Designing a minibinder against glycine cleavage system H protein

A phenylalanine on a strand is the only aromatic residue at this site on the glycine cleavage system H protein of Methylorubrum populi. Valines and charged side chains accompany it, on strands and in loops.

Target sequence: MLRFTDEHEWLRLDGDVATVGITAHAAEQLGDLVFVELPKVGVKLTKGEAAAVVESVKAASDVYAPLSGEVTEVNEAALSDPASVGADPQGAGWLYRLKLDDVSAMDALMDEAAYADFAK

Starting binder, 92 residues: SVEEELYRIVDEAVEKEEDPELAEEMKEKMEKVVEKVMKVVNGEEDLEGLIEEVQDLYKIYSALSPEARKVIRKFMKEVRRVVEEAEEARNQ

This is the structural model for those sequences.
Amino acid sequence: MLRFTDEHEWLRLDGDVATVGITAHAAEQLGDLVFVELPKVGVKLTKGEAAAVVESVKAASDVYAPLSGEVTEVNEAALSDPASVGADPQGAGWLYRLKLDDVSAMDALMDEAAYADFAK
Amino acid sequence: SVEEELYRIVDEAVEKEEDPELAEEMKEKMEKVVEKVMKVVNGEEDLEGLIEEVQDLYKIYSALSPEARKVIRKFMKEVRRVVEEAEEARNQ
């Protein structure tokens, strides 16, 4: 299940764990990334809390926790090679994984069609 | 000037790093970034060289003091502002 936020994050659910990243739209607006900061594994995040940072030479953005949960994994490749995030932001460029407090909260987020319309 | 402002931030970062060898390395990398910023602003280069120097600077980021890291963040904020303004001036 793939969902999106109005802060340009995507979530892909597998069981009760969501993989989180920035949308292709957000990556395009930022340009080539030079810096990524990720949350620590084991940290509990509240929806809307700043969780990560992505930056290019021309723009910077906070990446917000799209839902409440506990960070279970971070993408070490994103830390060592920030450009890989922008190259495939909704695939290999994922940022972190979040064990959701409430999986049903996914249902309130935008689907792909709604996000495409929102991001126009 | 923009160049003078950026070099002022370099000096501030050096003041915040206690390890003299690391401070010297940071200073050299930051100065290379300033040089590339000015080439981009002057239309002499595209962003590729600047991106490479910023990536190189960030390789030592985790080794810096918390205070120096904060100045690096301020430095990059100024770099981004300058680059954005230069790009806007060209889009006429």
């Amino acid at each position: 299940m793939l969902r999106f936020t109005d802060e340009h994050e995507w979530l892909r659910l597998d069981g009760d764990v969501a993989t989180v990243g920035i949308t292709a739209h957000a990556a395009e607006q930022l340009g080539d990334l030079v810096f990524v900061e990720l949350p620590k594994v084991g940290v509990k995040l509240t929806k809307g809390e700043a969780a990560a940072v992505v930056e290019s030479v021309k723009a910077a953005s906070d990446v917000y926790a799209p839902l409440s949960g506990e960070v279970t994994e971070v993408n070490e490749a994103a830390l060592s090679d920030p450009a890989s995030v922008g190259a495939d932001p909704q695939g290999a460029g994922w940022l972190y994984r979040l064990k959701l407090d409430d999986v049903s909260a996914m249902d309130a987020l935008m689907d792909e069609a709604a996000y495409a319309d929102f991001a126009k | 000037s923009v160049e003078e402002e950026l070099y002022r931030i370099v000096d501030e970062a050096v003041e915040k790093e206690e390890d003299p060898e690391l401070a010297e390395e940071m200073k050299e990398k930051m100065e290379k970034v300033v040089e590339k910023v000015m080439k981009v602003v002057n239309g002499e280069e595209d962003l590729e060289g600047l991106i490479e120097e910023v990536q190189d600077l960030y390789k030592i980021y985790s080794a810096l003091s918390p205070e120096a890291r904060k100045v690096i963040r301020k430095f990059m904020k100024e770099v981004r502002r300058v680059v954005e303004e230069a790009e806007e001036a060209r889009n006429q």

Initially, the binder's third helix lies against target Asp32, Val34, Phe35 and Val57, while its fourth offers Arg73 and Arg80 to target Glu55. Each step mutates the running best binder and is compared with it. All structures and outcomes are computed, and none has been measured experimentally.

1. How would you characterise the effect of mutating glutamine 55 to arginine? Result: Predicted binding improves. This third-helix position still touches target Val34 and now hydrogen bonds to the backbone of target Leu33, probably thanks to arginine's longer reach. The mutation is kept.

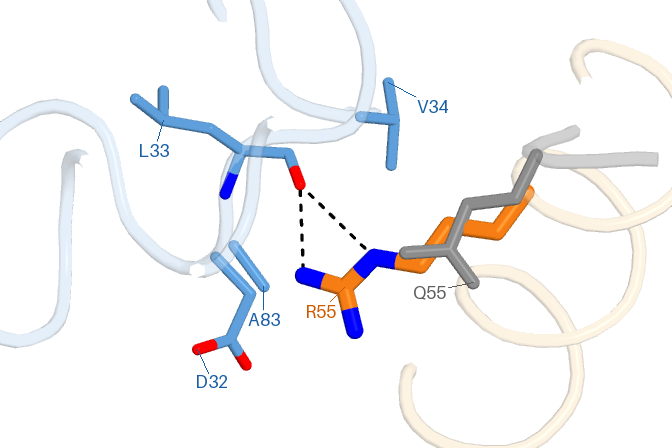
Glutamine 55 to arginine near target Asp32, Leu33, Val34 and Ala83, with the old side chain gray, the new one orange and target residues blue. These views use one predicted model apiece and draw its polar contacts as dashes; the description keeps to bonds found in a majority of the models.

2. How would you sum up the consequence of tyrosine 58 to methionine? Result: Predicted binding is reduced, so tyrosine stays. Its ring, on the third helix, spans target Val34 and Phe35, whereas methionine meets only Phe35. A flexible chain seems a poorer cover for this hydrophobic patch.

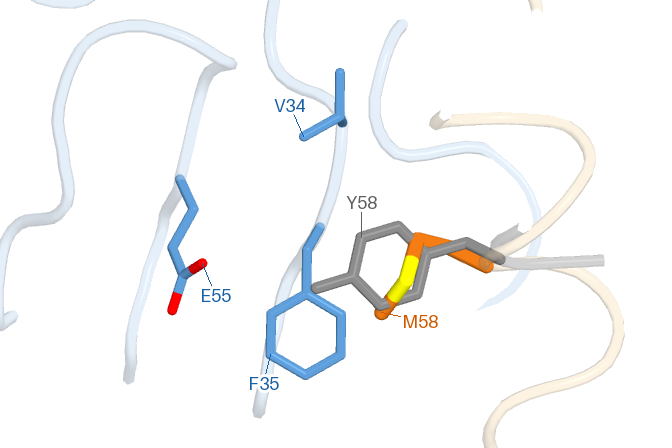
Tyrosine 58 to methionine, with target Val34, Phe35 and Glu55.

3. Would mutating leucine 50 to tyrosine make the binder hold on more firmly? Result: No, far less firmly in the prediction, so leucine stays. Leucine rests against target Val57 from the third helix. Tyrosine may be too bulky there, but this variant cannot be placed reliably, leaving the cause uncertain.

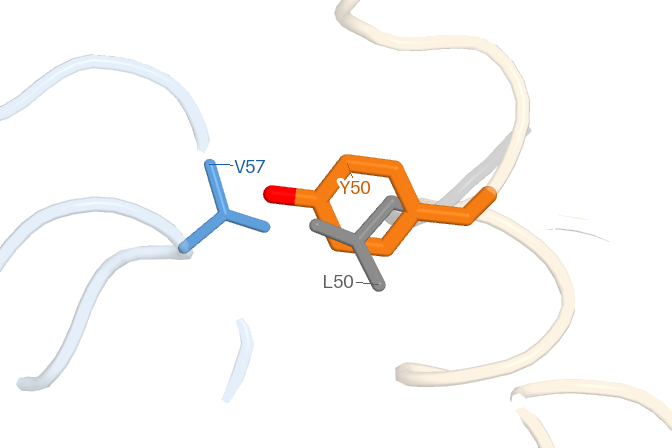
Leucine 50 to tyrosine, with target Val57.

4. Will the target be bound less tightly after isoleucine 51 to valine? Result: No, slightly more tightly, as modelled, and valine is kept. Both side chains touch target Asp32 and Val57 from the third helix, so the contacts do not explain the small gain.

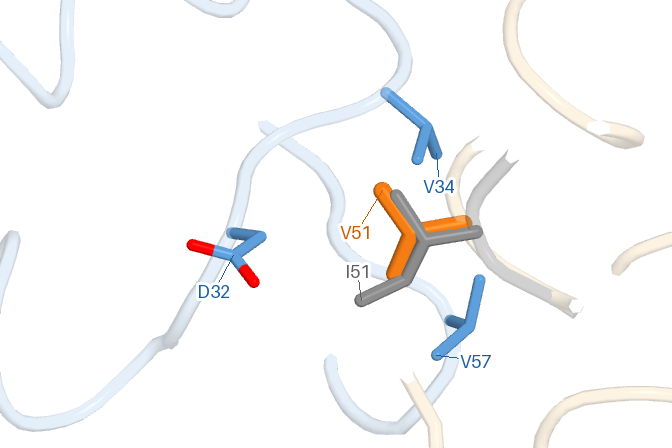
Isoleucine 51 to valine, with target Asp32, Val34 and Val57.

5. Claim: leucine 50 to asparagine beats the running best. Do you agree? Result: Disagree; it is predicted to bind worse and is dropped. Asparagine still meets target Val57, but a polar amide probably suits that valine poorly. Binder Leu47 also loses Val57, and binder Glu48 gains a backbone hydrogen bond to target Asp32 while bringing their negative charges close.

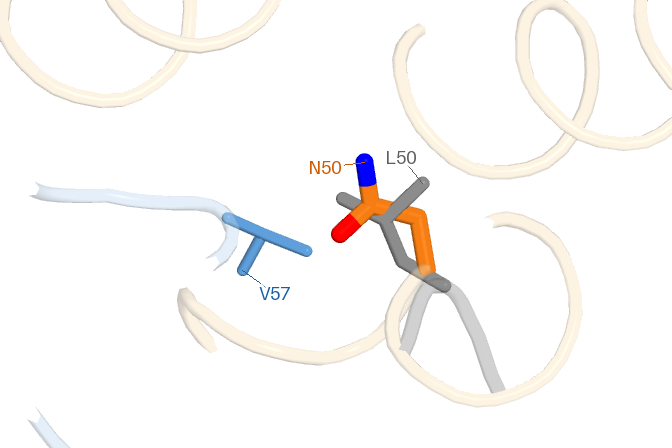
Leucine 50 to asparagine, with target Val57.

6. How would you characterise the combination of valine 33 to isoleucine, valine 37 to leucine, valine 51 to isoleucine and glutamate 84 to arginine? Result: Predicted binding is about unchanged, and none is kept. Binder positions 33 and 37, on the second helix, make no lasting target contact, and position 51 retains its partners. Binder Arg84 reaches target Lys58, while binder Arg55 loses a contact with target Ala83. Individual effects cannot be separated.

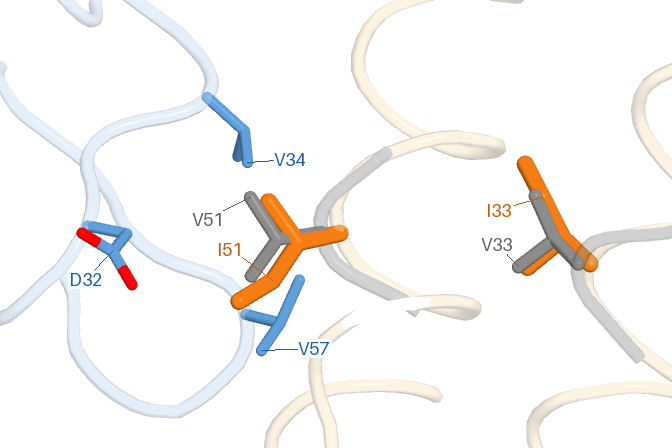
Valine 51 to isoleucine and valine 33 to isoleucine, with target Asp32, Val34 and Val57.

7. What, in brief, follows from valine 54 to isoleucine? Result: Computed binding is reduced, and the mutation is discarded. This third-helix residue keeps target Val34 but loses target Val57, as do binder Leu47, Leu50 and Val51. The extra carbon may wedge the helix away from that loop.

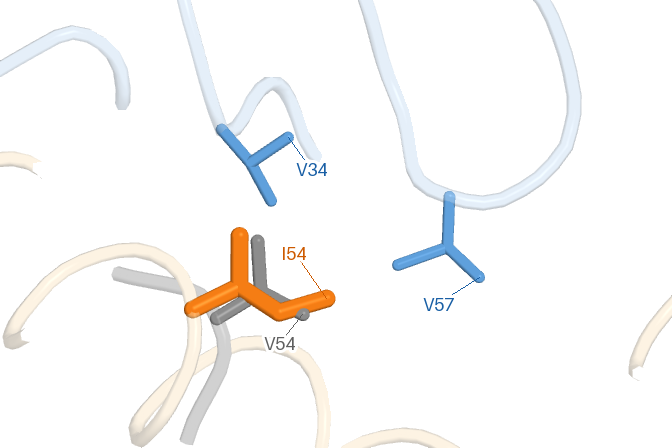
Valine 54 to isoleucine, with target Val34 and Val57.

8. Would leucine 47 to methionine give a firmer hold? Result: No, the predicted hold is weaker, so leucine stays. From the third helix, methionine touches target Lys58 as well as Val57, but binder Val51 and Val54 both lose Val57. Its longer reach may unsettle the neighbouring packing.

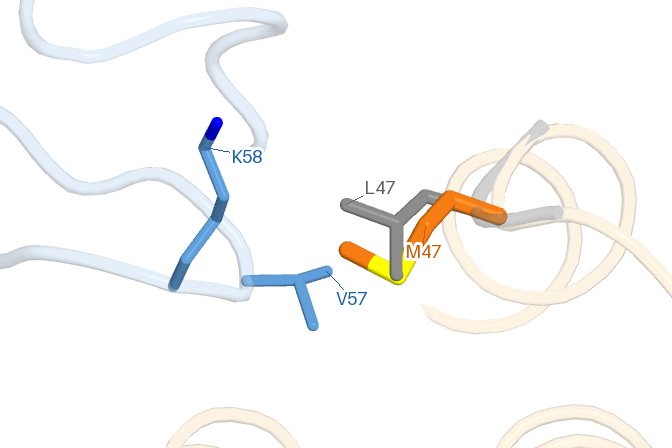
Leucine 47 to methionine, with target Val57 and Lys58.

9. Will the target be held less tightly after arginine 80 to tyrosine? Result: Yes, far less tightly in the model, so arginine stays. Both lie along target Val57 through Ala60 from the fourth helix, but the salt bridge to target Glu55 becomes a hydrogen bond. Losing the positive charge is the likely cost, although binder Arg73 also leaves target Phe35.

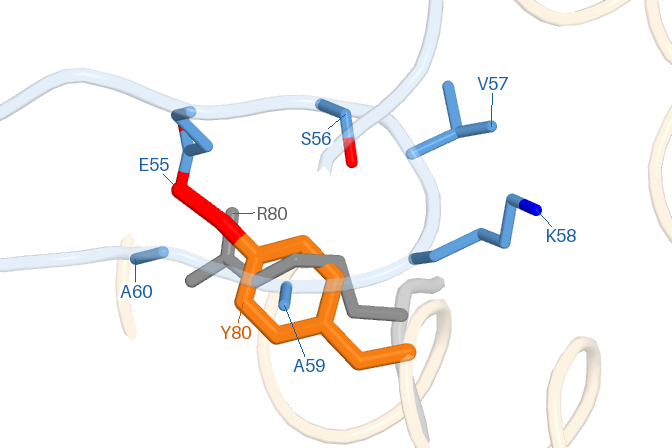
Arginine 80 to tyrosine, with target Glu55 through Ala60.

10. Claim: tyrosine 58 to tryptophan makes a better binder. Do you agree? Result: Disagree; predicted binding is far worse, and tyrosine remains. Tryptophan still covers target Val34 and Phe35, but binder Arg73 trades Phe35 for a salt bridge with target Glu37, and binder Arg80 loses target Ala60. The larger ring system may crowd the interface.

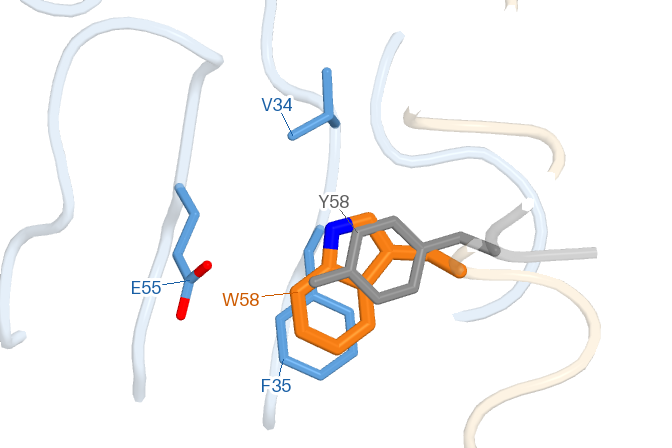
Tyrosine 58 to tryptophan, with target Val34, Phe35 and Glu55.

11. How would you describe the outcome of arginine 55 to leucine? Result: Predicted binding is slightly impaired, so arginine stays. Leucine keeps target Val34 and touches target Pro82 instead of Ala83, but its side chain cannot hydrogen bond to target Leu33. As in step 1, that backbone bond appears useful.

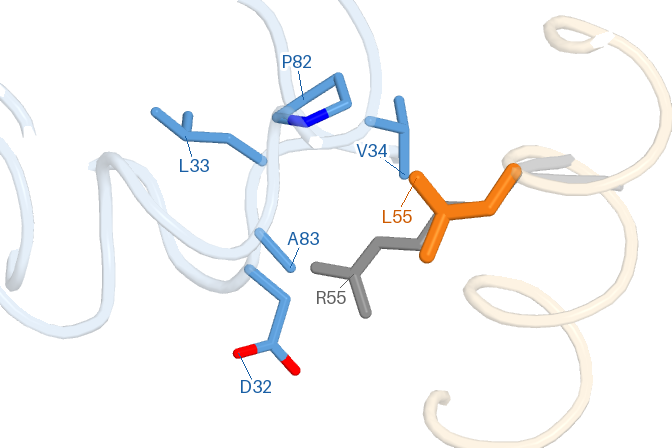
Arginine 55 to leucine, with target Leu33, Val34, Pro82 and Ala83.

12. How would you summarise the effect of valine 54 to alanine? Result: Modelled binding is slightly enhanced, and alanine is kept. It retains target Val34 while giving up target Val57. Together with step 7, this suggests that space is tight and a small residue lets the helix settle.

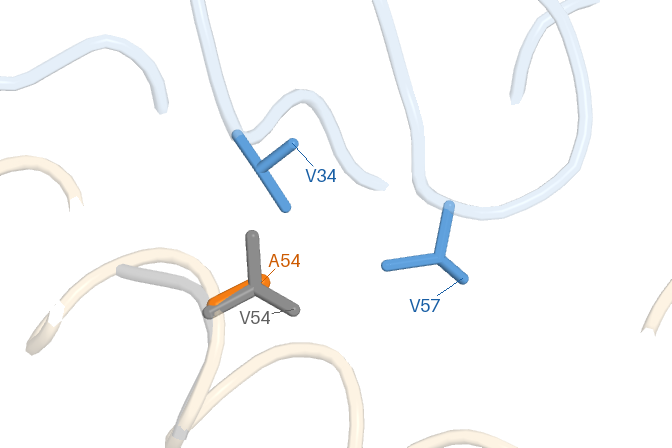
Valine 54 to alanine, with target Val34 and Val57.

13. Would the binder grip more firmly with glutamate 28 to arginine, tyrosine 61 to phenylalanine, isoleucine 72 to valine and arginine 73 to lysine? Result: Yes, slightly more firmly by prediction, and all four are kept. Binder positions 28 and 72 have no steady target partner. Binder Phe61 retains target Phe35, while binder Lys73 loses it but preserves the salt bridge to target Glu55. Binder Tyr58 gains a hydrogen bond to Glu55, and binder Leu47 reaches target Lys58. No single mutation can take the credit.

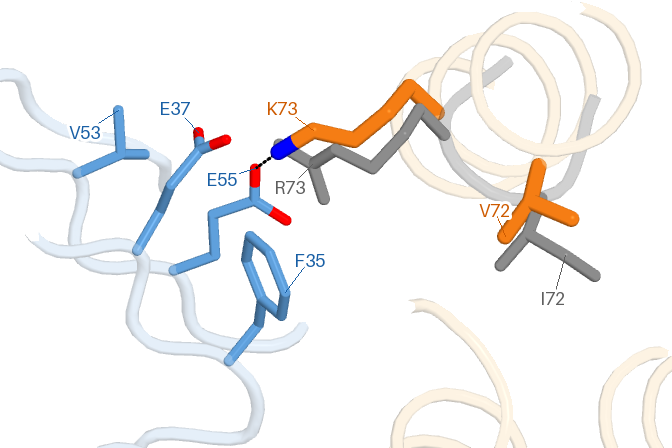
Arginine 73 to lysine and isoleucine 72 to valine, with target Phe35, Glu37, Val53 and Glu55.

14. Will binding be looser after valine 83 to leucine? Result: No, it is predicted to be about equally tight, so valine stays. On the fourth helix, valine only grazes target Val57 and Lys58. Leucine sits against Val57 and binder Glu87 forms a salt bridge with Lys58, but binder Arg80 loses target Ala60, perhaps offsetting the gains.

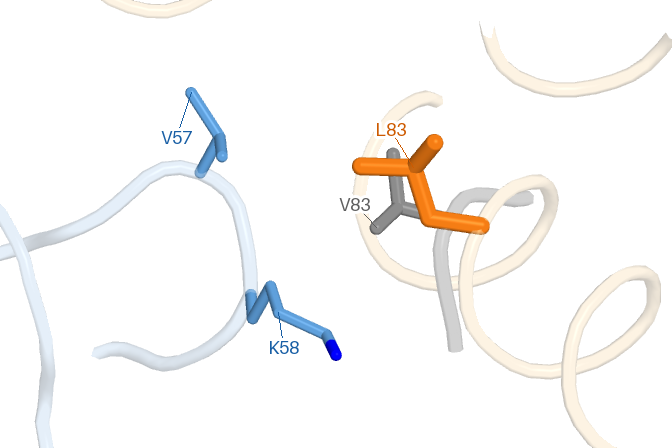
Valine 83 to leucine, with target Val57 and Lys58.

15. Claim: valine 83 to tyrosine improves on the running best. Do you agree? Result: Disagree; computed binding is about equal, and valine remains. The ring turns a glancing contact with target Lys58 into a fuller one, without net benefit. This position seems to tolerate quite different shapes.

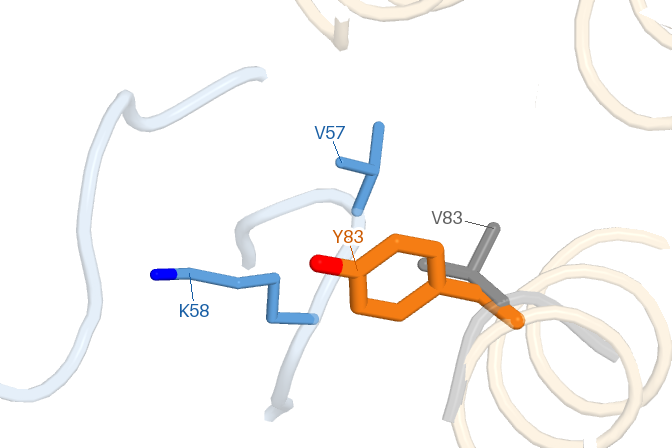
Valine 83 to tyrosine, with target Val57 and Lys58.

16. How would you characterise the effect of tyrosine 58 to phenylalanine? Result: Predicted binding is essentially unchanged, so tyrosine stays. The ring still covers target Val34 and Phe35, but the hydrogen bond to target Glu55 disappears. The ring probably matters more than the hydroxyl, though a new salt bridge from binder Lys73 to target Glu37 may compensate.

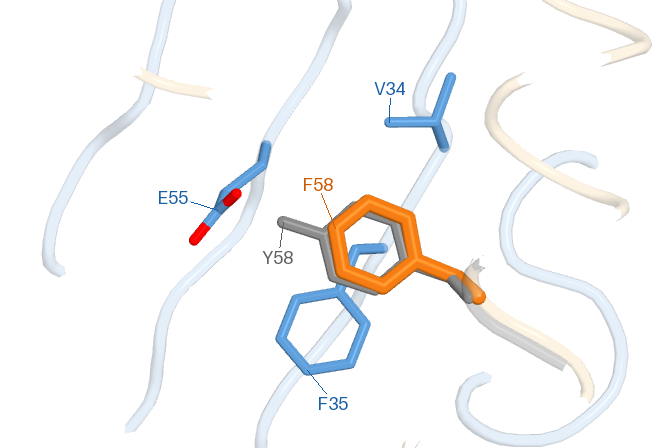
Tyrosine 58 to phenylalanine, with target Val34, Phe35 and Glu55.

17. Would arginine 80 to tryptophan hold the target more firmly? Result: No, far less firmly as modelled, and arginine remains. Tryptophan touches target Val34 and Val57 but abandons target Lys58 through Ala60, and binder Leu47 and Leu50 lose Val57. As in step 9, a hydrogen bond seems a poor substitute for the salt bridge to target Glu55.

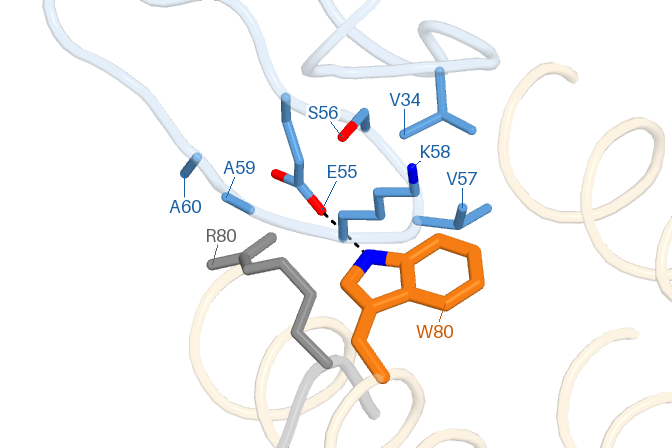
Arginine 80 to tryptophan, with target Val34 and Glu55 through Ala60.

The overall best design carries the mutations from steps 1, 4, 12 and 13. It is predicted to bind far better than the start, with a confidently modelled interface.

Final binder: SVEEELYRIVDEAVEKEEDPELAEEMKRKMEKVVEKVMKVVNGEEDLEGLVEEARDLYKIFSALSPEARKVVKKFMKEVRRVVEEAEEARNQ

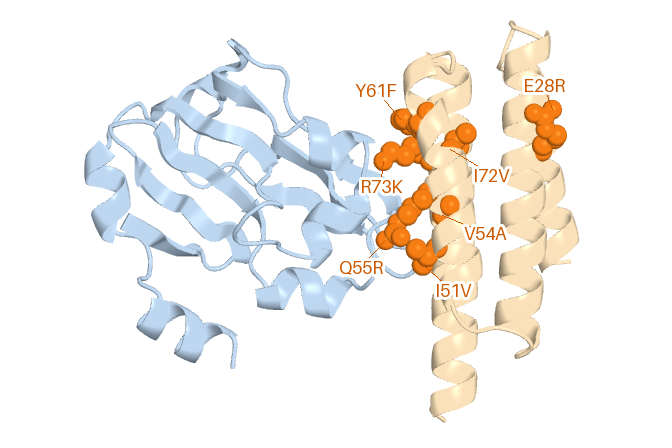
The final complex, with the target pale blue, the binder pale orange and side chains that differ from the start as orange spheres.

What does this target want from a binder? The predictions favor a closely fitted hydrophobic face on the third helix. Leucines at binder positions 47 and 50 meet target Val57, while valine at 51 and alanine at 54 do slightly better than larger residues. Binder position 58 suits tyrosine or phenylalanine across target Val34 and Phe35, with another ring at 61 beside Phe35.

Around that face, they favor arginine at binder position 55 for the target Leu33 backbone, and arginine at 80 for target Glu55, which also pairs with a positive residue at binder position 73. They disfavor aromatics at binder position 80, tyrosine or asparagine at 50, methionine at 47 or 58, tryptophan at 58 and extra bulk at 54. Enlarging position 83 adds contact but brings no predicted gain.